The target was thioredoxin from Paenibacillaceae.

Target sequence: MALIQVSDRDFEEIVMKSKVPVLVDFYADWCGPCRLVAPMLQELSEELHDRAVIVKVNVDDNPMTASEQHIMSIPTMKLFKDGKMAAMMIGLQPKNELTKMIHDLMQDGDHR

Starting antibody Fv, numbered sequentially along each chain: VH: QVQLQESGPGLVAPSQSLSITCTVSGFSLDRYPINWVRQPPGKGLEWLGMIRGSGITDYNSALKSRLSISKDNSKSQVFLKMNSLHTDDTARYYCARLDDASDSYWGQGTTLTVSS VL: DIVLTQSPASLSASVGETVTITCRASGNIYHEGAWYQQKQGKSPQLLVYYSSYLADGVPSRFSGSGSGTQYSLKINSLQPEDFGSYYCQHHWLYRATFGGGTKLEIK

A model of the two together, with the target as the first chain:
């Protein structure tokens, strides 16, 4: 299943108002390293099911979101929970690092 | 296949304005940024600015007051305008698509001579 | 704006030698450095992107390395076709800069 494309119009609703953690992949079509990230994010999305959402924002198509999020380089990934940025990762990231960060954030929401 | 080609006036007097056209094919201008780069004779490459797929522009800070980049997506053309020319603006001017993943895509460049 | 300081400005070497060109950035550019080759009278050609990835068709005798503020291009076993000018390059999302260039000449 293809990852959800998020736009300037629906970023607030899909990302900021989400009930689960959201990993946002900021990319552009001309970005070579961004293409290396895509298959890894697809795999991770399938593993997470409905516990977290992975979305993509094309910075060329969505300049308002890119500006408001202060995106200076791509790929950049931002992890959101409860309408707040929990982490930002610049450049290529190994899948297990992303997996760990998302799982830690989900566990952080549970108290014991 | 991706192609870019510059066309310009060749020779311009000081204090006048430069207008150069970049005609592209093989891709959509609404999807890819186009960069302008110049190279004075015997010298290095200098980035001038760019225009995004959205039409938003960014410029080299040292030249920003003199530069304007625009485009016409329906004609597959990008335009560079530079005002208040001086002889130091003599250079070869390129338009380019600076992809990170494969070959860069550059025009052949067009020479501008600024001379009284 | 990021300023790239490239060294050396010129370099003489013989076929078969190994050479290294360096680029220092005025601020952290992470892994977003690139290297271009330009032969006399031709447009620049991408060699290396994202610090160390070779562009399509680039021979493996070329290698890039570095992160943060210092980047290098290494050319092993120089061939006659490798002589020309080399530029480091960086761009943020929509802003770019080039180093001053290195002219690589046959000794």
């Amino acid at each position: 299943m293809a990852l959800i494309q998020v736009s300037d119009r629906d970023f607030e609703e899909i990302v900021m108002k989400s009930k689960v953690p959201v990993l946002v992949d900021f990319y552009a079509d001309w970005c070579g390293p961004c293409r290396l990230v895509a298959p890894m994010l697809q795999e991770l999305s399938e593993e997470l099911h409905d516990r977290a959402v992975i979305v993509k924002v094309n910075v060329d198509d969505n300049p308002m979101t890119a500006s408001e999020q202060h995106i200076m380089s791509i790929p950049t990934m931002k992890l959101f929970k409860d309408g707040k940025m929990a982490a930002m990762m610049i450049g290529l990231q190994p899948k297990n690092e992303l997996t760990k960060m998302i799982h830690d954030l989900m566990q952080d929401g549970d108290h014991r | 296949q991706v192609q870019l080609q510059e066309s310009g006036p060749g020779l311009v007097a000081p204090s006048q304005s430069l207008s150069i056209t970049c005609t592209v094919s093989g891709f959509s201008l609404d999807r890819y940024p186009i960069n302008w780069v110049r190279q004075p004779p015997g010298k290095g490459l200098e980035w001038l600015g760019m225009i995004r797929g959205s039409g938003i522009t960014d410029y080299n800070s040292a030249l920003k007051s003199r530069l304007s980049i625009s485009k016409d997506n329906s004609k597959s053309q990008v335009f560079l305008k530079m005002n208040s020319l001086h002889t130091d603006d003599t250079a070869r001017y390129y338009c380019a698509r600076l992809d990170d993943a494969s070959d860069s895509y550059w025009g052949q460049g067009t020479t501008l001579t600024v001379s009284s | 704006d990021i300023v790239l300081t490239q060294s050396p400005a010129s370099l003489s070497a013989s076929v078969g030698e190994t050479v290294t060109i360096t680029c220092r950035a005025s601020g952290n550019i992470y892994h977003e450095g690139a290297w271009y080759q330009q032969k006399q009278g031709k447009s620049p050609q991408l060699l290396v992107y994202y610090s160390s990835y070779l562009a399509d068709g680039v021979p493996s005798r070329f290698s890039g390395s570095g992160s943060g503020t210092q980047y290098s291009l290494k050319i092993n076993s120089l061939q006659p076709e490798d002589f020309g000018s080399y530029y480091c390059q960086h761009h943020w999302l929509y802003r770019a800069t080039f180093g001053g260039g290195t002219k690589l000449e046959i000794k």

All structures and binding effects described here were computed, not measured.

## Variant 1

VH Y32D/R52K was combined with VL Y53W. In the starting design, the first baseline, VH Y32 lay against target W30, VH R52 grazed target P63, and VL Y53 touched target L36 and L92. Predicted affinity fell sharply. No reliable pose emerged, so contacts could not explain the result, though replacing an aromatic neighbour of target W30 with a charge may have contributed.

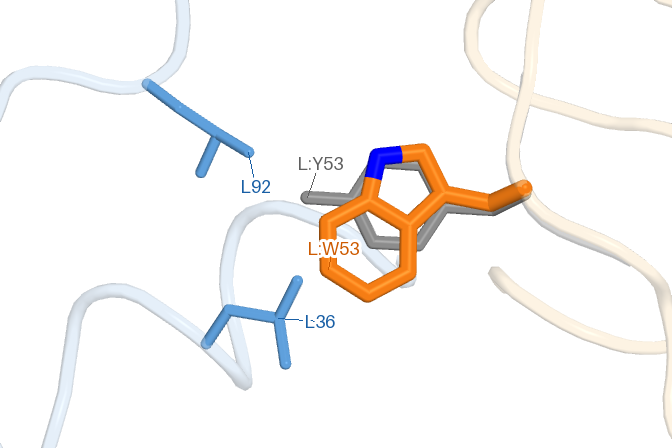
VL Y53W is overlaid on the baseline pose near target L36 and L92, with the old side chain gray, the new one orange and target residues blue. In every panel, a dashed line is a polar contact in that particular model; the text follows the consensus of the predictions, so the two can differ.

## Variant 2

VH D100N accompanied VL H31K/Y94I. VH D100 had shared a backbone hydrogen bond with target W30, VL Y94 had hydrogen-bonded to target D60, and VL H31 had no stable contact. Computed binding went down steeply. The complex could not be modelled with confidence, leaving the cause open.

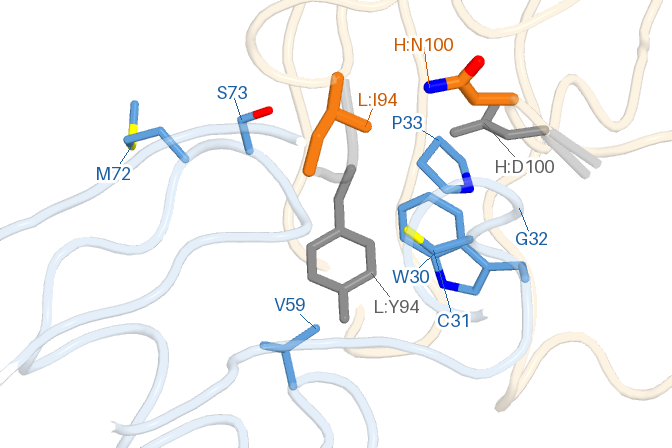
VH D100N and VL Y94I are shown with target W30, P33, V59 and M72.

## Variant 3

The edits were VH A101L and VL W92G/L93G. VH A101 had skimmed target G32 and R35, and VL W92 had covered target M72 and S73. VL L93 had rested among target W30, V59, I71 and I74, with a backbone hydrogen bond to M72. The variant was predicted to bind far worse and had no dependable pose. Two adjacent glycines may have removed packing and loosened CDR-L3.

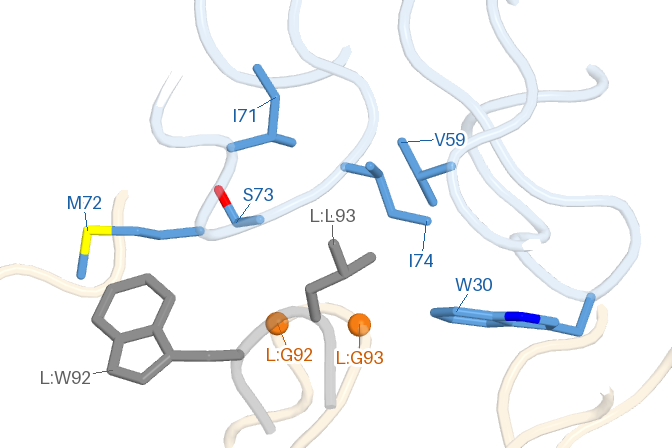
VL W92G/L93G is shown with target W30, V59 and I71 to I74.

## Variant 4

VL Y49F/L93F altered a framework tyrosine touching target P33 and the leucine in the target's hydrophobic patch around W30 and I74. The pair was predicted to weaken binding greatly. The pose was uncertain, so a poor fit of the rigid ring at VL 93 remained only a possibility.

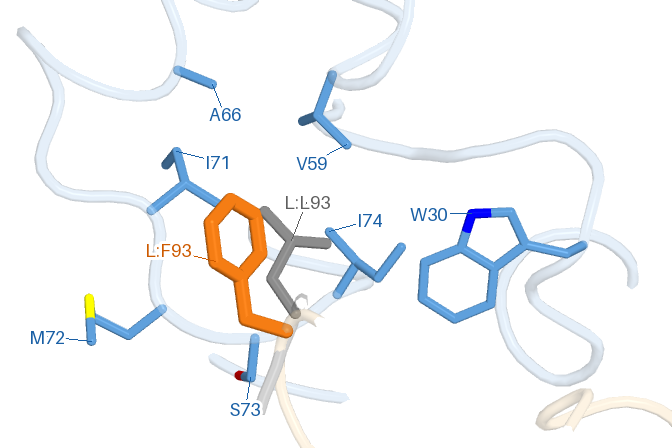
VL L93F is shown with target W30, V59, A66 and I71 to I74.

## Variant 5

VH G53P/S104G changed residues in CDR-H2 and CDR-H3, neither in consistent contact with the target. Predicted affinity rose, and this variant became the baseline. VH P53 now lay against target D60, while VH G104 made no lasting contact. VH D100 gained a salt bridge to target R35, although contacts with target P63 and I71 were lost. Proline may have steadied its loop, but its effect was not isolated.

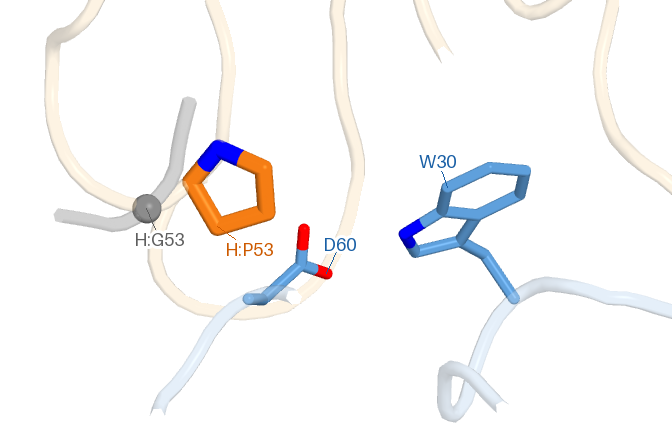
VH G53P is shown with target W30 and D60.

## Variant 6

VH A101L was paired with VL E32Q/Y94L. In the baseline, VH A101 touched target G32, VL E32 brushed target S73 and I74, and VL Y94 hydrogen-bonded to target D60. Computed binding went far down. Without a trustworthy pose, the loss could not be traced to any edit.

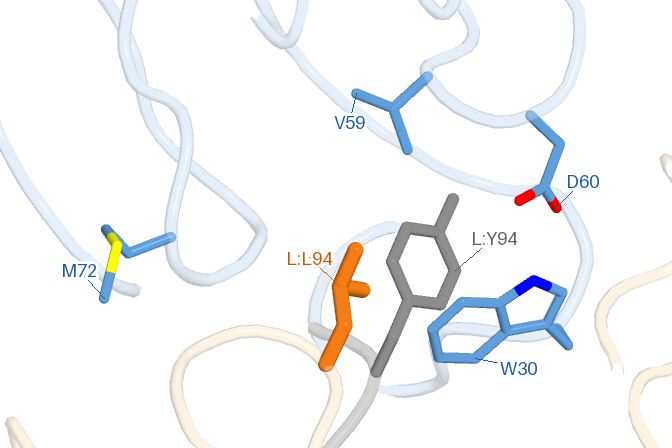
VL Y94L is overlaid on the baseline pose near target W30, V59, D60 and M72.

## Variant 7

VH R31V/Y32D came with VL L93A. VH R31 had formed a salt bridge with target D29, while VH Y32 and VL L93 both contacted target W30, the leucine also reaching V59 and I74. Predicted affinity fell steeply, and no pose was well supported. Reduced packing around the tryptophan and the missing charge pair were plausible causes.

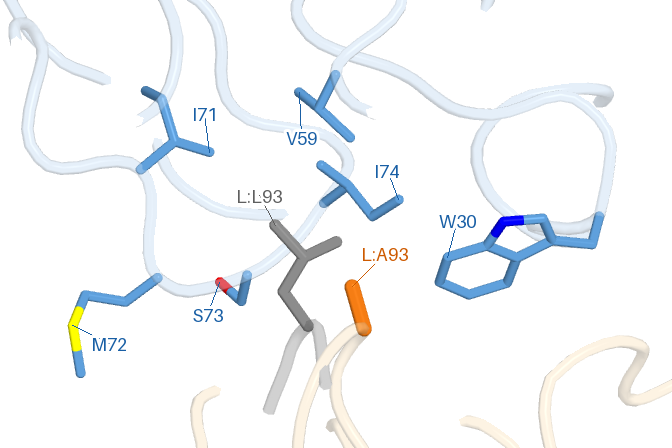
VL L93A is overlaid on the baseline pose near target W30, V59 and I71 to I74.

## Variant 8

VH P53K/D99E replaced the proline against target D60 and the aspartate against target W30. This variant was predicted to bind worse. VH K53 kept the contact and added a salt bridge to target D61, but VH E99 hardly reached target W30, and CDR-H3 lost its interactions with target R35 and G32. The new charge pair apparently did not offset these losses or the removal of proline's rigidity.

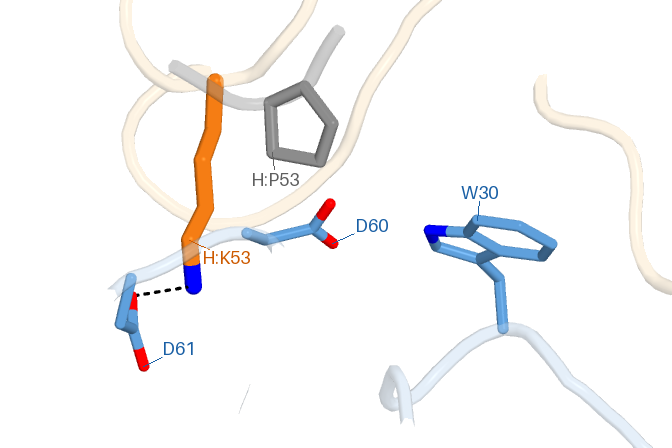
VH P53K is shown with target W30, D60 and D61.

## Variant 9

VL E32Q/W92A changed a glutamate that grazed target S73 and I74 and a tryptophan lying over target M72 and S73. Computed binding went up, and both edits were carried forward. VL Q32 hydrogen-bonded to target S73 and the I74 backbone, and VL L93 added packing against target I71 and M72, although CDR-H3 lost contacts with target R35 and G32. Unlike a carboxylate, an amide can donate hydrogen bonds, which may suit this loop, and alanine may have made room.

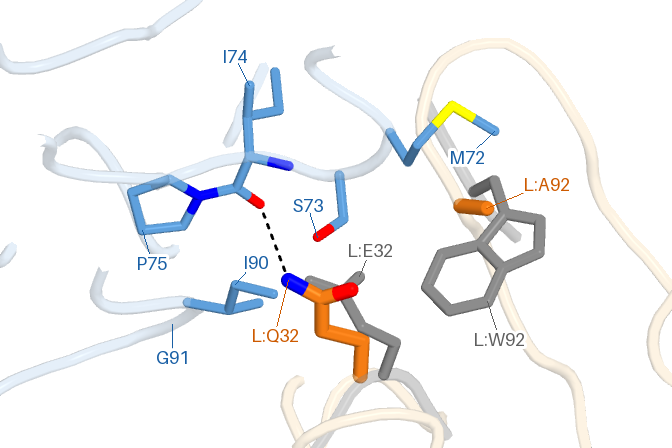
VL E32Q/W92A is shown with target M72, S73, I74 and I90.

## Variant 10

The edits were VL Y30F/Y50M/L93M. VL Y30 had touched target I90, VL Y50 had contacted target P33 and L92, and VL L93 had occupied the hydrophobic patch. Together they were predicted to weaken binding. All three replacements kept their packing, but VL 50 and 93 lost their hydrogen bonds to the backbones of target L92 and M72, and VL H91 left target W30. Flexible methionines probably did not make up for those interactions.

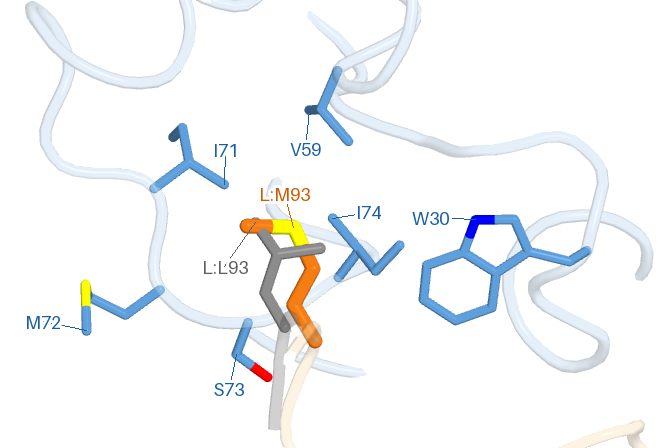
VL L93M is shown with target W30, V59 and I71 to I74.

## Variant 11

VH S54R/D58N was combined with VL Y94L. VH S54 had only brushed target D60, VH D58 had no stable contact, and VL Y94 had touched target W30 and hydrogen-bonded to D60. The variant was predicted to bind better and became the baseline.

The pose shifted, placing VL L94 against target W30, V59 and I71 to I74. VH R54 formed a salt bridge with target D61, VH R52 formed one with target D60, and VH P53 moved onto target W30. VH R31 and Y32 lost their contacts. The gain likely reflected a more positive CDR-H2 facing the acidic loop, a leucine seated in the hydrophobic patch, or both.

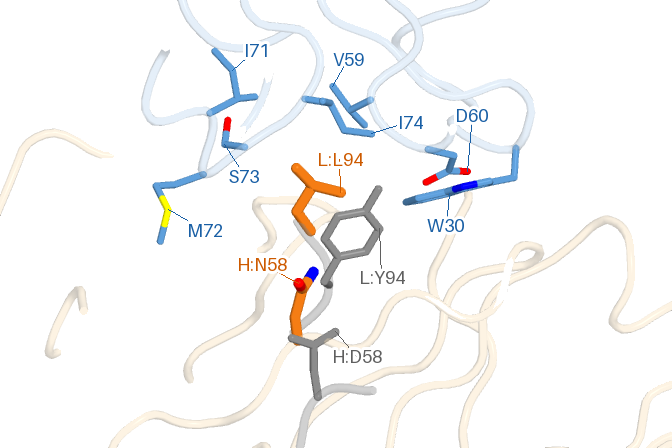
VL Y94L and VH D58N are shown with target W30, V59, D60 and I71 to I74.

## Variant 12

VH R54G accompanied VL A92W/L93W. VH R54 had paired with target D61, VL A92 had touched target S73 and shared a backbone hydrogen bond with I74, and VL L93 had contacted target W30, P33 and I74. Predicted affinity fell sharply. Both tryptophans found contacts, but the pose moved, the salt bridge and that backbone bond disappeared, and VL L94 left target W30. The added bulk may have displaced CDR-L3.

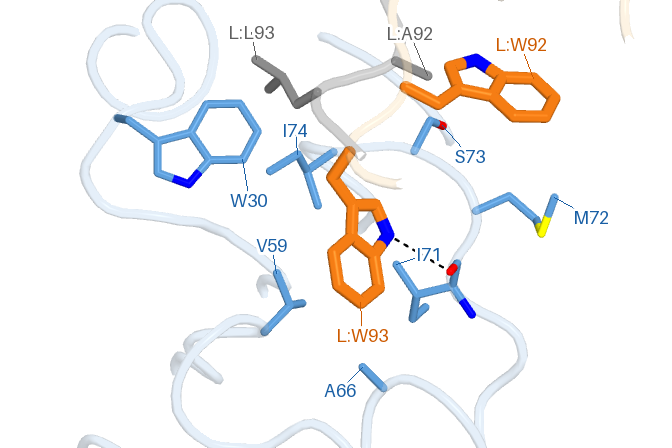
VL A92W/L93W is shown near target W30, V59 and I71 to I74, with the baseline overlaid on the new pose.

## Variant 13

VL Y50E/L93D replaced the tyrosine against target P33 and L92 and the leucine against target W30, P33 and I74. Computed binding went down by a wide margin. VL E50 kept its neighbours, but VL D93 merely grazed target M72, and VL A92 lost its hold on target S73 and I74. Burying carboxylates against these largely nonpolar surfaces was probably costly.

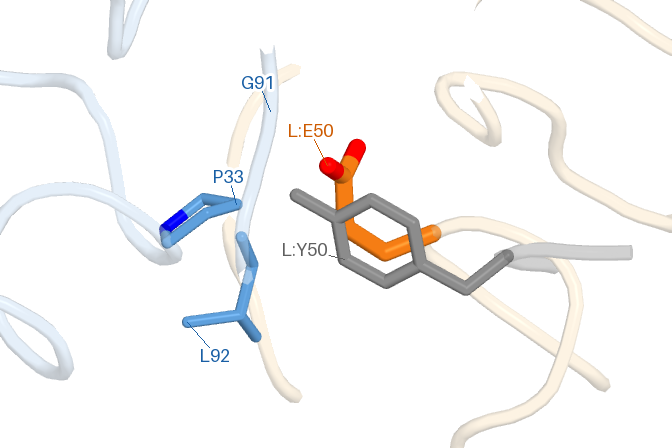
VL Y50E is shown with target P33, G91 and L92.

## Variant 14

VH P33Y/P53F was joined by VL Y30I. Both prolines had rested against target W30, and VL Y30 against target I90. The variant was predicted to bind much worse. No reliable pose was available to explain this, although two large rings may have crowded the tryptophan.

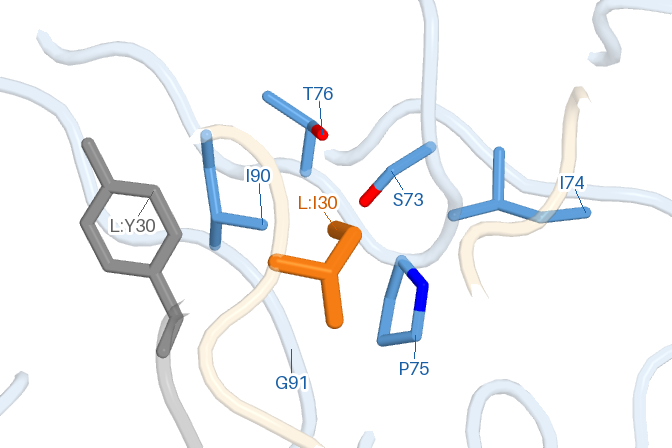
VL Y30I is overlaid on the baseline pose near target S73 to T76, I90 and G91.

## Variant 15

VH I56N/A101L came with VL L93G. VH I56 had contacted target D60, VH A101 had skimmed target P33, and VL L93 had touched target W30, P33 and I74. Predicted affinity rose, and the edits entered the baseline.

VH L101 covered target G32, P33 and L36, while VH N56 and VL G93 made only glancing contacts. VH D100 regained its salt bridge to target R35, VL Y50 hydrogen-bonded to the target L92 backbone, and the VL A92 backbone bonded to target S73. VH A101L and VL L93G had both appeared in variant 3. They may have fared differently here because VL L94 now filled the hydrophobic patch.

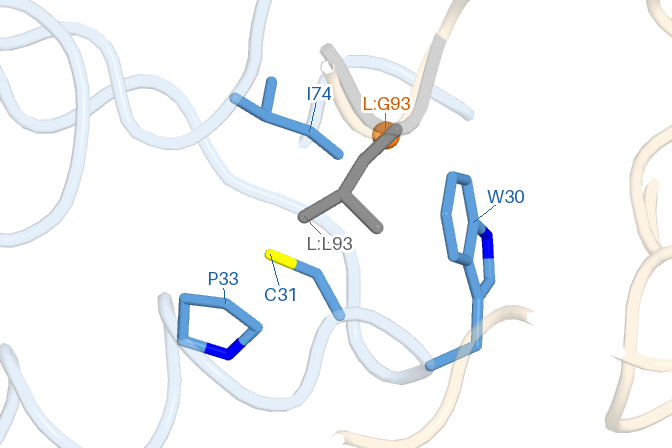
VL L93G is shown with target W30, C31, P33 and I74.

## Variant 16

VH D99L was paired with VL S51A/R95T. VH D99 had lain against target W30 and VL R95 against target M72, while VL S51 had no persistent contact. The combination was predicted to weaken binding. VH L99 still met target W30, but VL T95 scarcely reached target M72, and VL Q32 lost its hydrogen bond to target S73. A looser hold on this target loop was the likely reason.

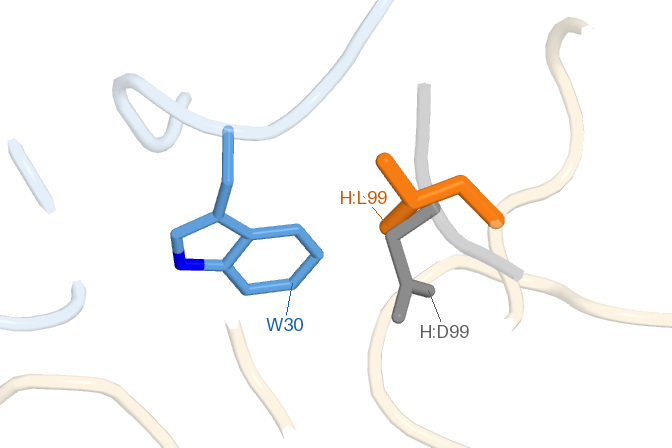
VH D99L is shown with target W30.

## Variant 17

VH R52V/P53D changed two residues touching target W30, the arginine also forming a salt bridge with target D60. Computed binding went down sharply. VH V52 kept the tryptophan contact without the bridge, and VH D53 sat close to target D29 and D60. Hydrogen bonds from VL to target S73 were also lost. These losses and charge repulsion probably outweighed a new salt bridge between VH R54 and target D29.

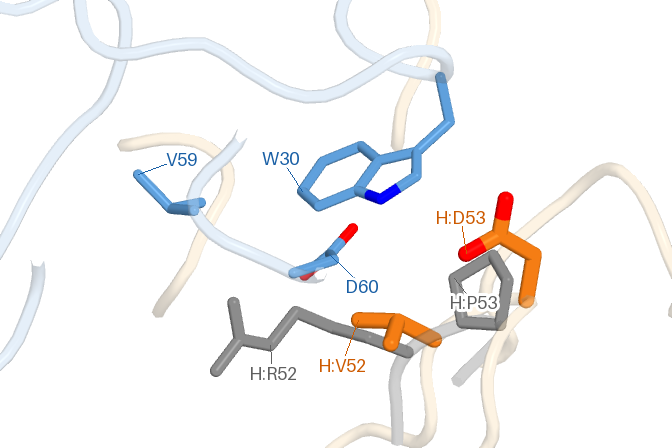
VH R52V/P53D is shown with target W30, V59 and D60.

## Final design

Variant 15 was the best overall and was predicted to bind far better than the starting design, with a confidently modelled interface. It carried VH G53P/S54R/I56N/D58N/A101L/S104G and VL E32Q/W92A/L93G/Y94L.

Final sequence: VH: QVQLQESGPGLVAPSQSLSITCTVSGFSLDRYPINWVRQPPGKGLEWLGMIRPRGNTNYNSALKSRLSISKDNSKSQVFLKMNSLHTDDTARYYCARLDDLSDGYWGQGTTLTVSS VL: DIVLTQSPASLSASVGETVTITCRASGNIYHQGAWYQQKQGKSPQLLVYYSSYLADGVPSRFSGSGSGTQYSLKINSLQPEDFGSYYCQHHAGLRATFGGGTKLEIK

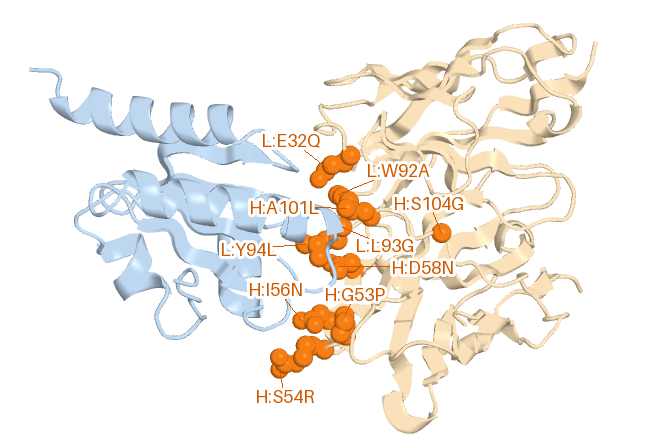
The final complex is shown with the target pale blue, the binder pale orange and side chains that differ from the start as orange spheres.

Because edits came in groups, preferences at single positions were inferred. Context also mattered: all three edits of variant 6, which sharply lowered predicted affinity together, were eventually retained.

The predictions favored enclosing target W30 with VH P33, M50, R52, P53 and D99, and with a leucine at VL 94 that also reached target I71, M72 and I74. They favored arginines at VH 52 and 54 opposite target D60 and D61, leucine at VH 101 against the target helix at G32, P33 and L36, and aspartate at VH 100 facing target R35. Along target M72 to I74, they favored an amide at VL 32, a long side chain at VL 95 and, once VL L94 was present, small residues at both VL 92 and 93. Tyrosines at VL 30 and 50 covered target I90 and L92.

The predictions disfavored combinations that put an acid beside the target's aspartates at VH 53, acids against nonpolar surface at VL 50 and 93, or large rings at VH 33, VH 53 or VL 93, as well as those that traded backbone hydrogen bonds for extra side-chain contact.